# Designing a minibinder against adrenodoxin-like protein

Target, adrenodoxin-like protein: MPSVTFILPDGSKKSYEAAEGETLLNLAHRNDPDLLEGACEGSLACSTCHVIVDPKFYDAVEMYNPISDEENDMLDLAFGLTETSRLGCQIKITKDIDGLCLTIPRGTRNISLDKQGND

Starting minibinder: NPAHYSPAYVIVMRYILERKRRRTIRLIGEAEFTYNMLGPEYSAEKEHVAIIIRRHEQYLRKILAMMAQL

In silico complex, binder last:
């Protein structure tokens, strides 16, 4: 019912319909597992579900999904951090934020897969 | 309206919010120190820390607004 649009690192857009109250991470995983890694499965032990919320939606997202100390701590580690960054596992999609638009940051990679042992 | 909250709720919320306020102020100060330690050649790193500062300042304003409603 509520719609969500992802802007991918290549600039392309993908839009999906979310169930009321579904997390952004779950929406991404059931439609396209490659959108967001979410390695810690929403446990706030990683930043791999990092998304950049379109500024026009940020206040509404924050109102209905207040950021916590734990999320802020994880986001401080996020590659490509912005002022409107959130973790997708912490955003529940409701009709109050219908049409939510967000960007997938570049460079969210699993560090163990990128390690070459060349230092 | 001040009569919305029980006295026990106010005591507990004030305790929690004061802890969050102090922690957030400390984190901002530490980030400001780090920002000032970085030379101008580390512009990308300085921008990352500047974003951290602005995000935590925003969070501090929310904490203060919540405390004001108690």
């Amino acid at each position: 019912m509520p719609s969500v649009t992802f802007i991918l690192p290549d600039g392309s857009k993908k839009s999906y319909e979310a169930a009321e109250g579904e997390t952004l991470l779950n929406l991404a995983h059931r439609n396209d597992p490659d959108l967001l890694e979410g390695a810690c499965e929403g446990s706030l032990a990683c930043s791999t579900c990092h998304v950049i919320v379109d500024p026009k939606f940020y206040d509404a997202v924050e109102m209905y999904n207040p950021i916590s100390d734990e999320e802020n701590d994880m986001l401080d580690l996020a590659f490509g951090l912005t002022e409107t960054s959130r973790l997708g596992c912490q955003i529940k999609i409701t009709k109050d934020i219908d049409g939510l638009c967000l960007t997938i940051p570049r460079g969210t990679r699993n560090i163990s897969l990128d390690k070459q042992g060349n230092d | 309206n001040p009569a919305h909250y029980s006295p026990a709720y106010v005591i507990v919320m004030r305790y929690i919010l004061e802890r969050k306020r102090r922690r957030t102020i400390r984190l901002i100060g530490e980030a400001e120190f780090t920002y000032n330690m970085l030379g101008p050649e580390y512009s990308a790193e300085k921008e990352h820390v500047a974003i951290i500062i602005r995000r935590h300042e925003q969070y501090l304003r929310k904490i203060l607004a919540m405390m004001a409603q108690l």

All structures and outcomes here are computed predictions, untested by experiment.

## I51W

Problem: How does I51W, in the binder's second helix, compare with the starting design?

Solution: It is strongly disfavored by the calculation. I51 rests against target L81, T82 and E83, whereas the tryptophan design has no reliable placement. The large ring probably fits poorly against this loop.

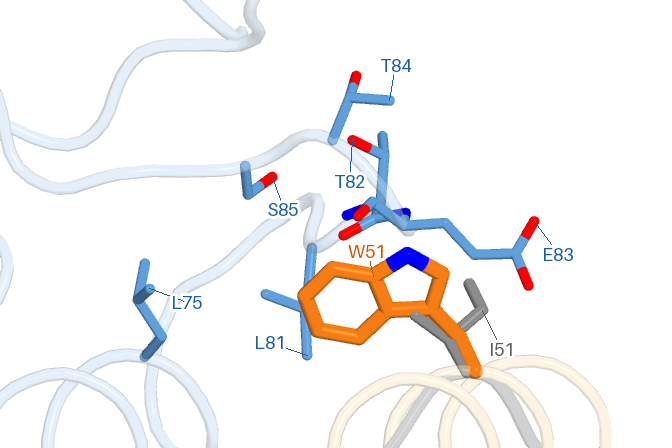
I51W overlaid on the earlier pose near target L81, T82 and E83, with the old side chain gray, the new orange and target residues blue. Only one of the repeated predictions is pictured each time, with dashes for its possible hydrogen bonds; the text goes by what most predictions agree on, which may be fewer bonds.

## I51L + R55N

Problem: What happens with I51L + R55N, both in the second helix?

Solution: The design scores far below the start and docks uncertainly. R55 hydrogen-bonds to target N72 and the backbone of T82, E83 and S85. Asparagine is probably too short to span these partners, although leucine may share the blame.

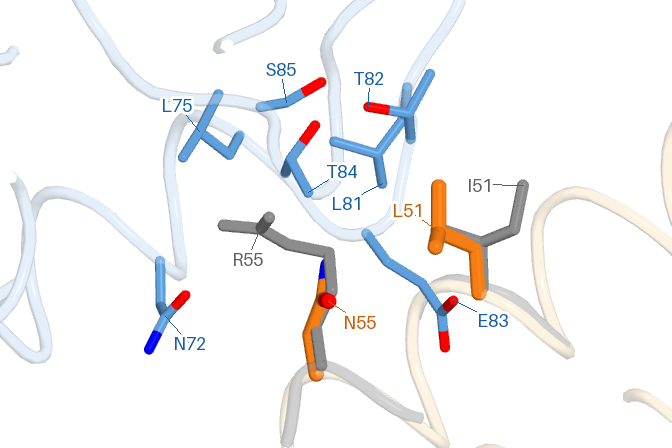
I51L + R55N overlaid on the earlier pose near target N72 and L81 to S85.

## V49I + Q58R

Problem: How does the second helix respond to V49I + Q58R?

Solution: The pair is expected to enhance affinity and becomes the running best. Q58 only grazes target Y58, while R58 lies against it and hydrogen-bonds to the backbone of target E83. Position 49 makes no lasting contact either way, so arginine's reach is the likelier, though unisolated, cause.

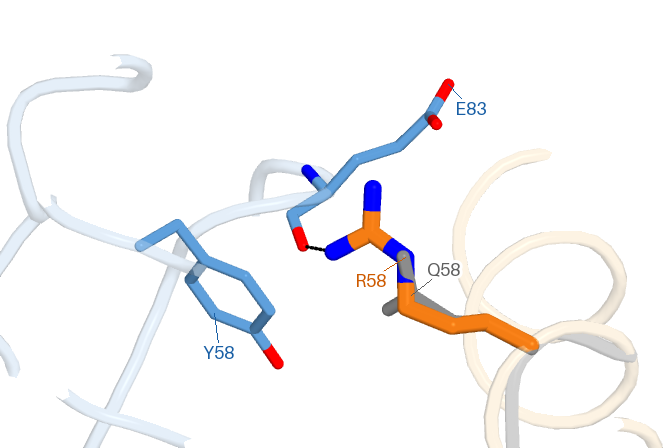
Q58R with target Y58 and E83.

## I51K + R55F

Problem: What does I51K + R55F do to the running best?

Solution: By the model, binding becomes much less likely, and no clear pose emerges. Phenylalanine cannot donate R55's hydrogen bonds, and lysine brings charge where I51 meets target L81 and T82. Either could be responsible.

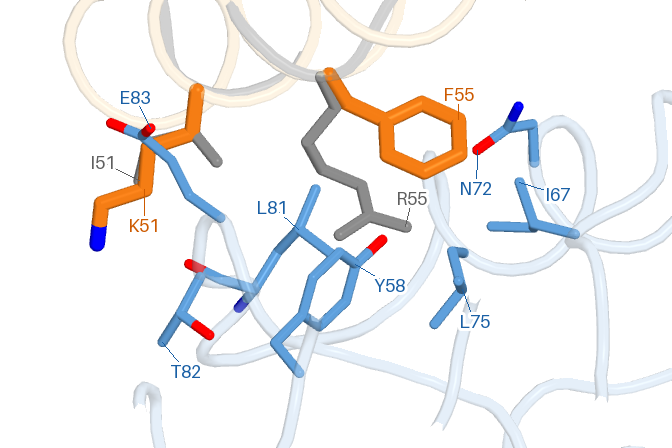
I51K + R55F overlaid on the earlier pose near target N72, L81, T82 and E83.

## L27M + I51R

Problem: How does L27M in the first helix fare alongside I51R?

Solution: The calculation heavily disfavors the pair and cannot place it with confidence. L27 merely brushes target D73, so suspicion falls on losing the compact, nonpolar I51 beside target L81.

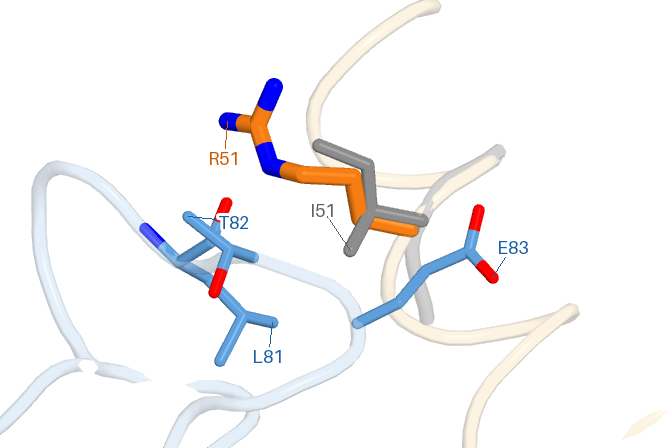
I51R overlaid on the earlier pose near target L81, T82 and E83.

## R21K + A31K

Problem: What follows from R21K + A31K in the first helix?

Solution: This design scores above the running best and takes its place. Neither position steadily touches the target, before or after. Binder R58 gains a hydrogen bond to target Y58, but the contacts do not show how these replacements help.

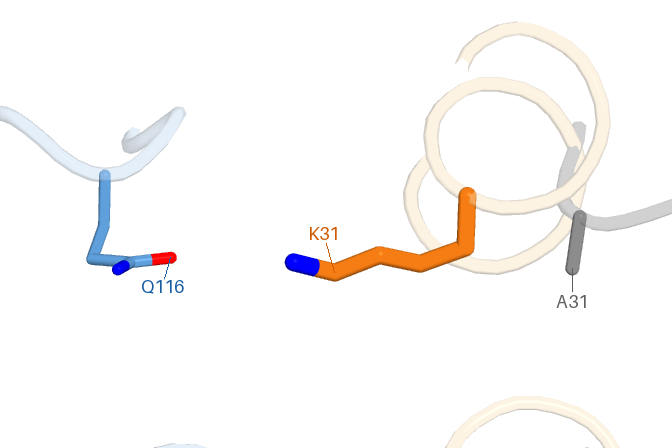
A31K with target Q116.

## E30S + Y59W

Problem: How does E30S + Y59W, with one replacement in each helix, compare?

Solution: It is expected to reduce affinity sharply, and its pose is uncertain. E30 has no stable target partner, but Y59 lies against target I67 and D69, hydrogen-bonding to the latter's side chain and backbone. Tryptophan, larger and lacking the hydroxyl, probably cannot reproduce that fit.

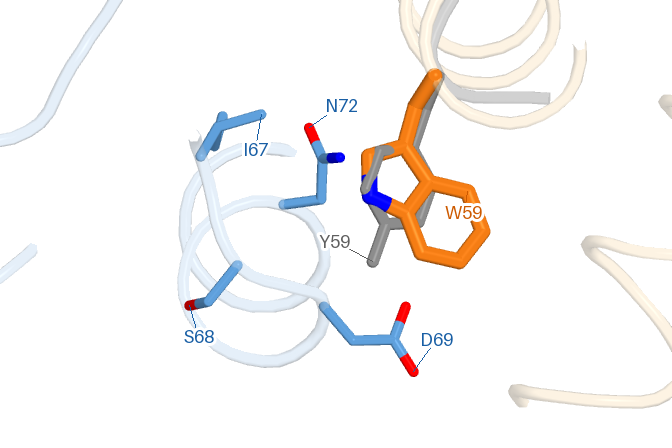
Y59W with target I67, S68, D69 and N72.

## H56K + K62L

Problem: What is the effect of H56K + K62L in the second helix?

Solution: The design falls far below the running best, with no dependable docking. H56 touches target N72 and hydrogen-bonds to target D76, while binder K62 rests on target E62. Leucine removes a positive charge beside that acid, but this pair cannot separate the two effects.

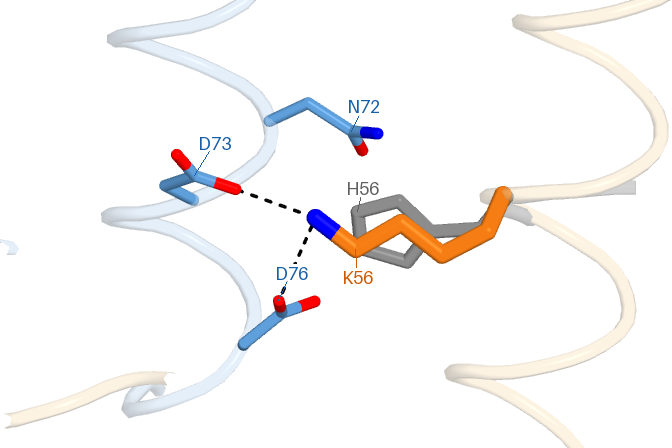
H56K with target N72, D73 and D76.

## K31R + K62L

Problem: What if the design is K31R + K62L instead?

Solution: The model finds it less likely to bind than the running best. R31 gains a salt bridge to target D76, but L62 only skims target E62, P66 and I67. Binder R58 also loses its hydrogen bonds to target Y58 and E83. The losses apparently outweigh the new bridge.

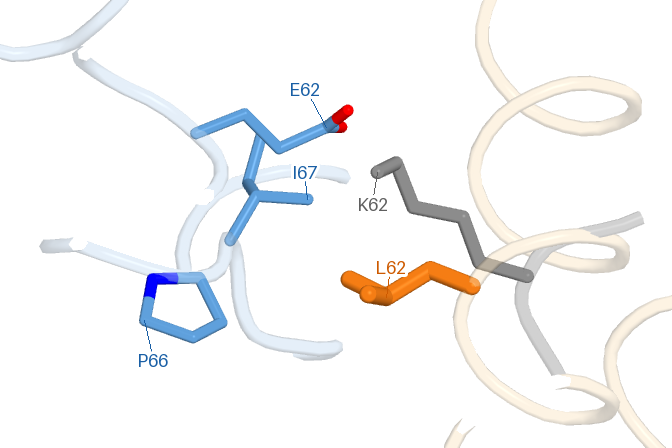
K62L with target E62, P66 and I67.

## Y59D + K62R

Problem: How does Y59D + K62R fare?

Solution: It is disfavored by the calculation. R62 forms a salt bridge with target E62, but D59 trades tyrosine's contacts with target I67 and D69 for a hydrogen bond to N72. A short acid seems a poor substitute for the ring on this acidic surface.

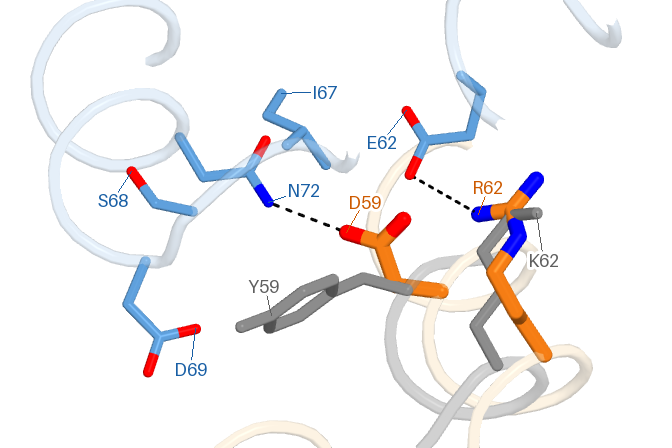
Y59D + K62R with target E62, I67, D69 and N72.

## R54I

Problem: What does R54I alone do in the second helix?

Solution: It is expected to reduce affinity greatly. R54 lies along target E83 and forms a salt bridge with it. Isoleucine cannot pair with that charge, and the model no longer settles on a pose.

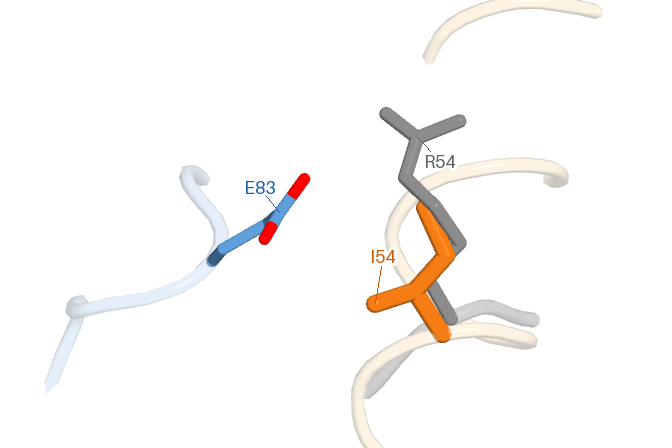
R54I with target E83.

## R54A

Problem: How does R54A compare with the running best?

Solution: It scores below it, though less severely than R54I. Alanine still touches target E83, but the salt bridge goes, as does binder R58's hydrogen bond to target Y58. Both replacements suggest the charge matters, and branched isoleucine may also fit awkwardly.

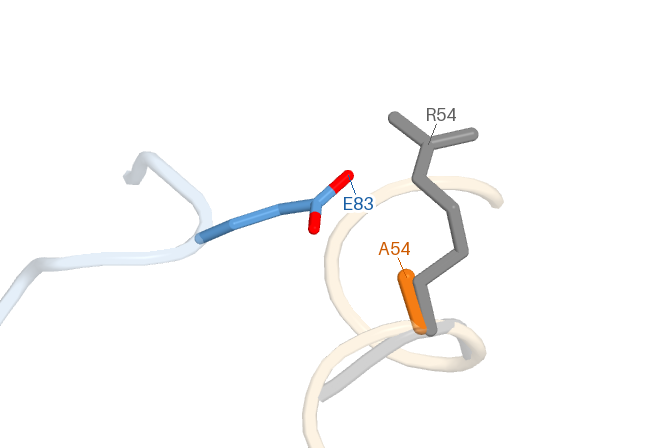
R54A with target E83.

## K20A + E30D

Problem: What comes of K20A + E30D in the first helix?

Solution: Binding is much less likely, by the model, and the placement is unreliable. Alanine cannot make K20's salt bridge to target D69. That is the more plausible cause, since E30 has no regular target contact.

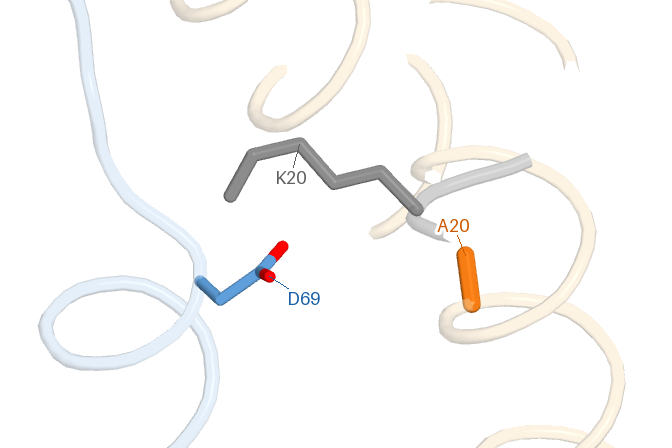
K20A overlaid on the earlier pose near target D69.

## K62L

Problem: What does K62L do by itself?

Solution: The calculation strongly disfavors it and finds no convincing pose. Swapping the lysine beside target E62 for a nonpolar residue is thus costly on its own. This could account for the H56K + K62L result, and it suggests that K31R softened the loss.

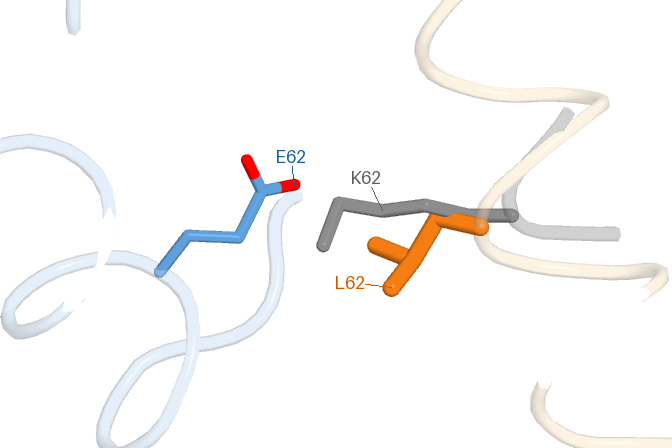
K62L with target E62.

## R23E + L27A

Problem: How does the first helix respond to R23E + L27A?

Solution: The pair is expected to reduce affinity. R23 touches target D69 and forms a salt bridge with D73, whereas E23 puts a negative charge near D69. A27 loses leucine's faint contact with target D73, but the charge reversal probably matters more.

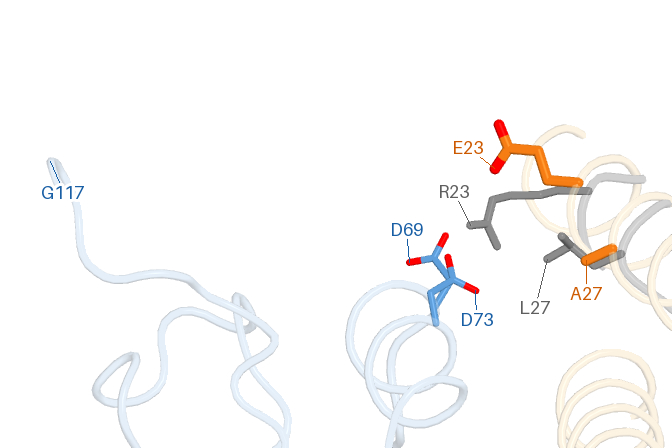
R23E + L27A with target D69 and D73.

## R58M + Y59H

Problem: What is the effect of R58M + Y59H?

Solution: This design scores below the running best. M58 lies against target Y58 and E83 without arginine's hydrogen bonds. H59 still hydrogen-bonds to target D69, but loses tyrosine's backbone bond and packing, and binder I51 loses touch with target E83. Either replacement may contribute.

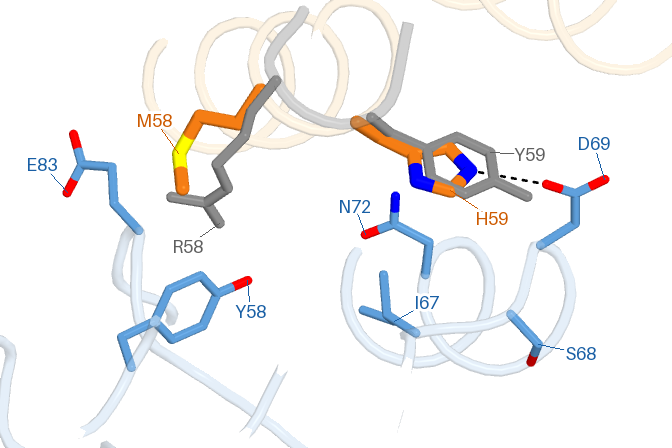
R58M + Y59H with target Y58, I67, D69 and E83.

## H56R

Problem: How does H56R alone fare?

Solution: It is favored by the calculation and becomes the running best. Arginine keeps the contact with target N72 and replaces histidine's hydrogen bond to D76 with salt bridges to D73 and D76. Its length and charge appear to suit these neighboring acids, even though binder R55 stops packing against target S85.

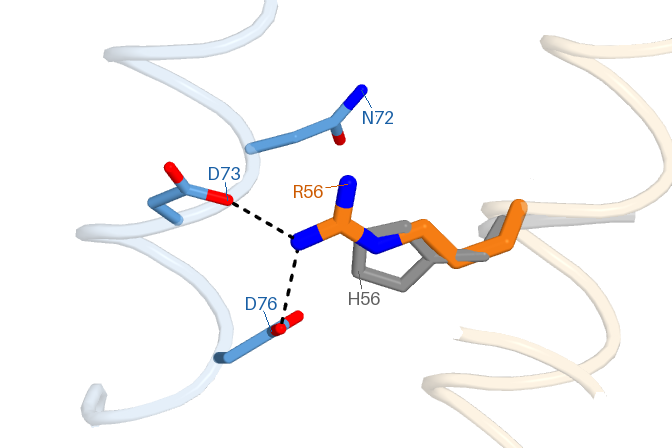
H56R with target N72, D73 and D76.

## K20N + Y59R

Problem: What follows from K20N + Y59R?

Solution: A large drop in affinity is expected. R59 forms a salt bridge with target D69, but N20 gives up lysine's bridge and scarcely reaches that acid. Tyrosine's packing on target I67 disappears, as does binder K62's salt bridge to target E62. The new charge pair apparently cannot compensate.

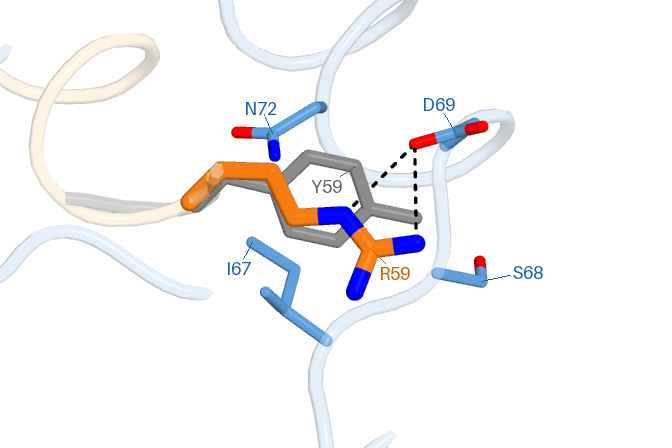
Y59R with target I67, S68, D69 and N72.

## R55N + K62A

Problem: How does R55N + K62A compare with the running best?

Solution: It scores far below it and has no trustworthy pose. The design gives up both the arginine that hydrogen-bonds to target N72 and the T82, E83 and S85 backbone, and the lysine paired with target E62. Either loss might suffice.

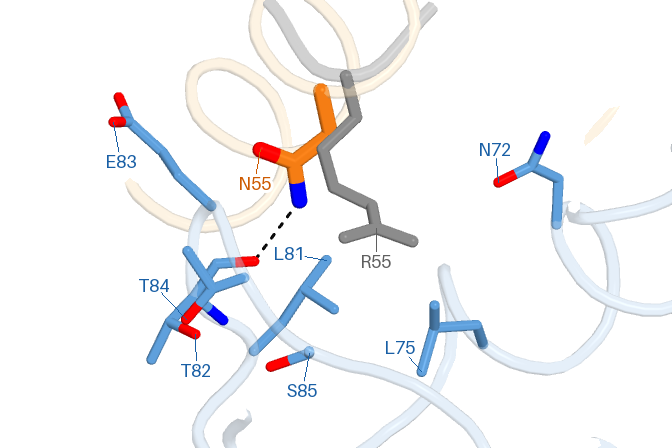
R55N with target N72, T82, E83 and S85.

## What this target wants from a binder

The best design overall, R21K + A31K + V49I + H56R + Q58R, scores far above the start and has a confidently predicted interface.

Final sequence: NPAHYSPAYVIVMRYILERKKRRTIRLIGEKEFTYNMLGPEYSAEKEHIAIIIRRRERYLRKILAMMAQL

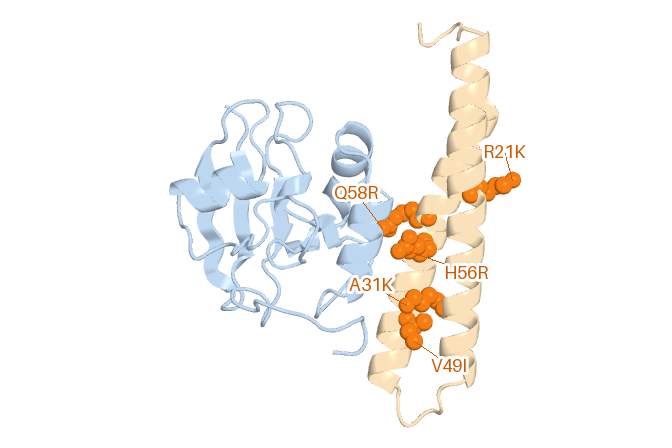
The final complex, with the target pale blue, the binder pale orange and side chains that differ from the start as orange spheres.

The predictions favor long, positive side chains facing the target's acids. Binder K20 pairs with target D69, R23 with D69 and D73, R54 with E83, R56 with D73 and D76, and K62 with E62. The evidence is most direct at 54, 56 and 62, where single replacements were tried.

The second helix carries most of the interface and also seems to need particular shapes. The model prefers arginines at 55 and 58, which reach the target backbone around E83, isoleucine at 51 against target L81 to E83, and tyrosine at 59 against target I67 and D69. Binder H48 and I52 also contact the target around D76 but were never varied.

The predictions argue against tryptophan at 51 and nonpolar residues at 54 or 62. On evidence from paired replacements, they also discourage acids at 23 or 59, shorter side chains at 20 or 55, and giving up the tyrosine. A new salt bridge does not ensure a better predicted design when established contacts are lost along the way.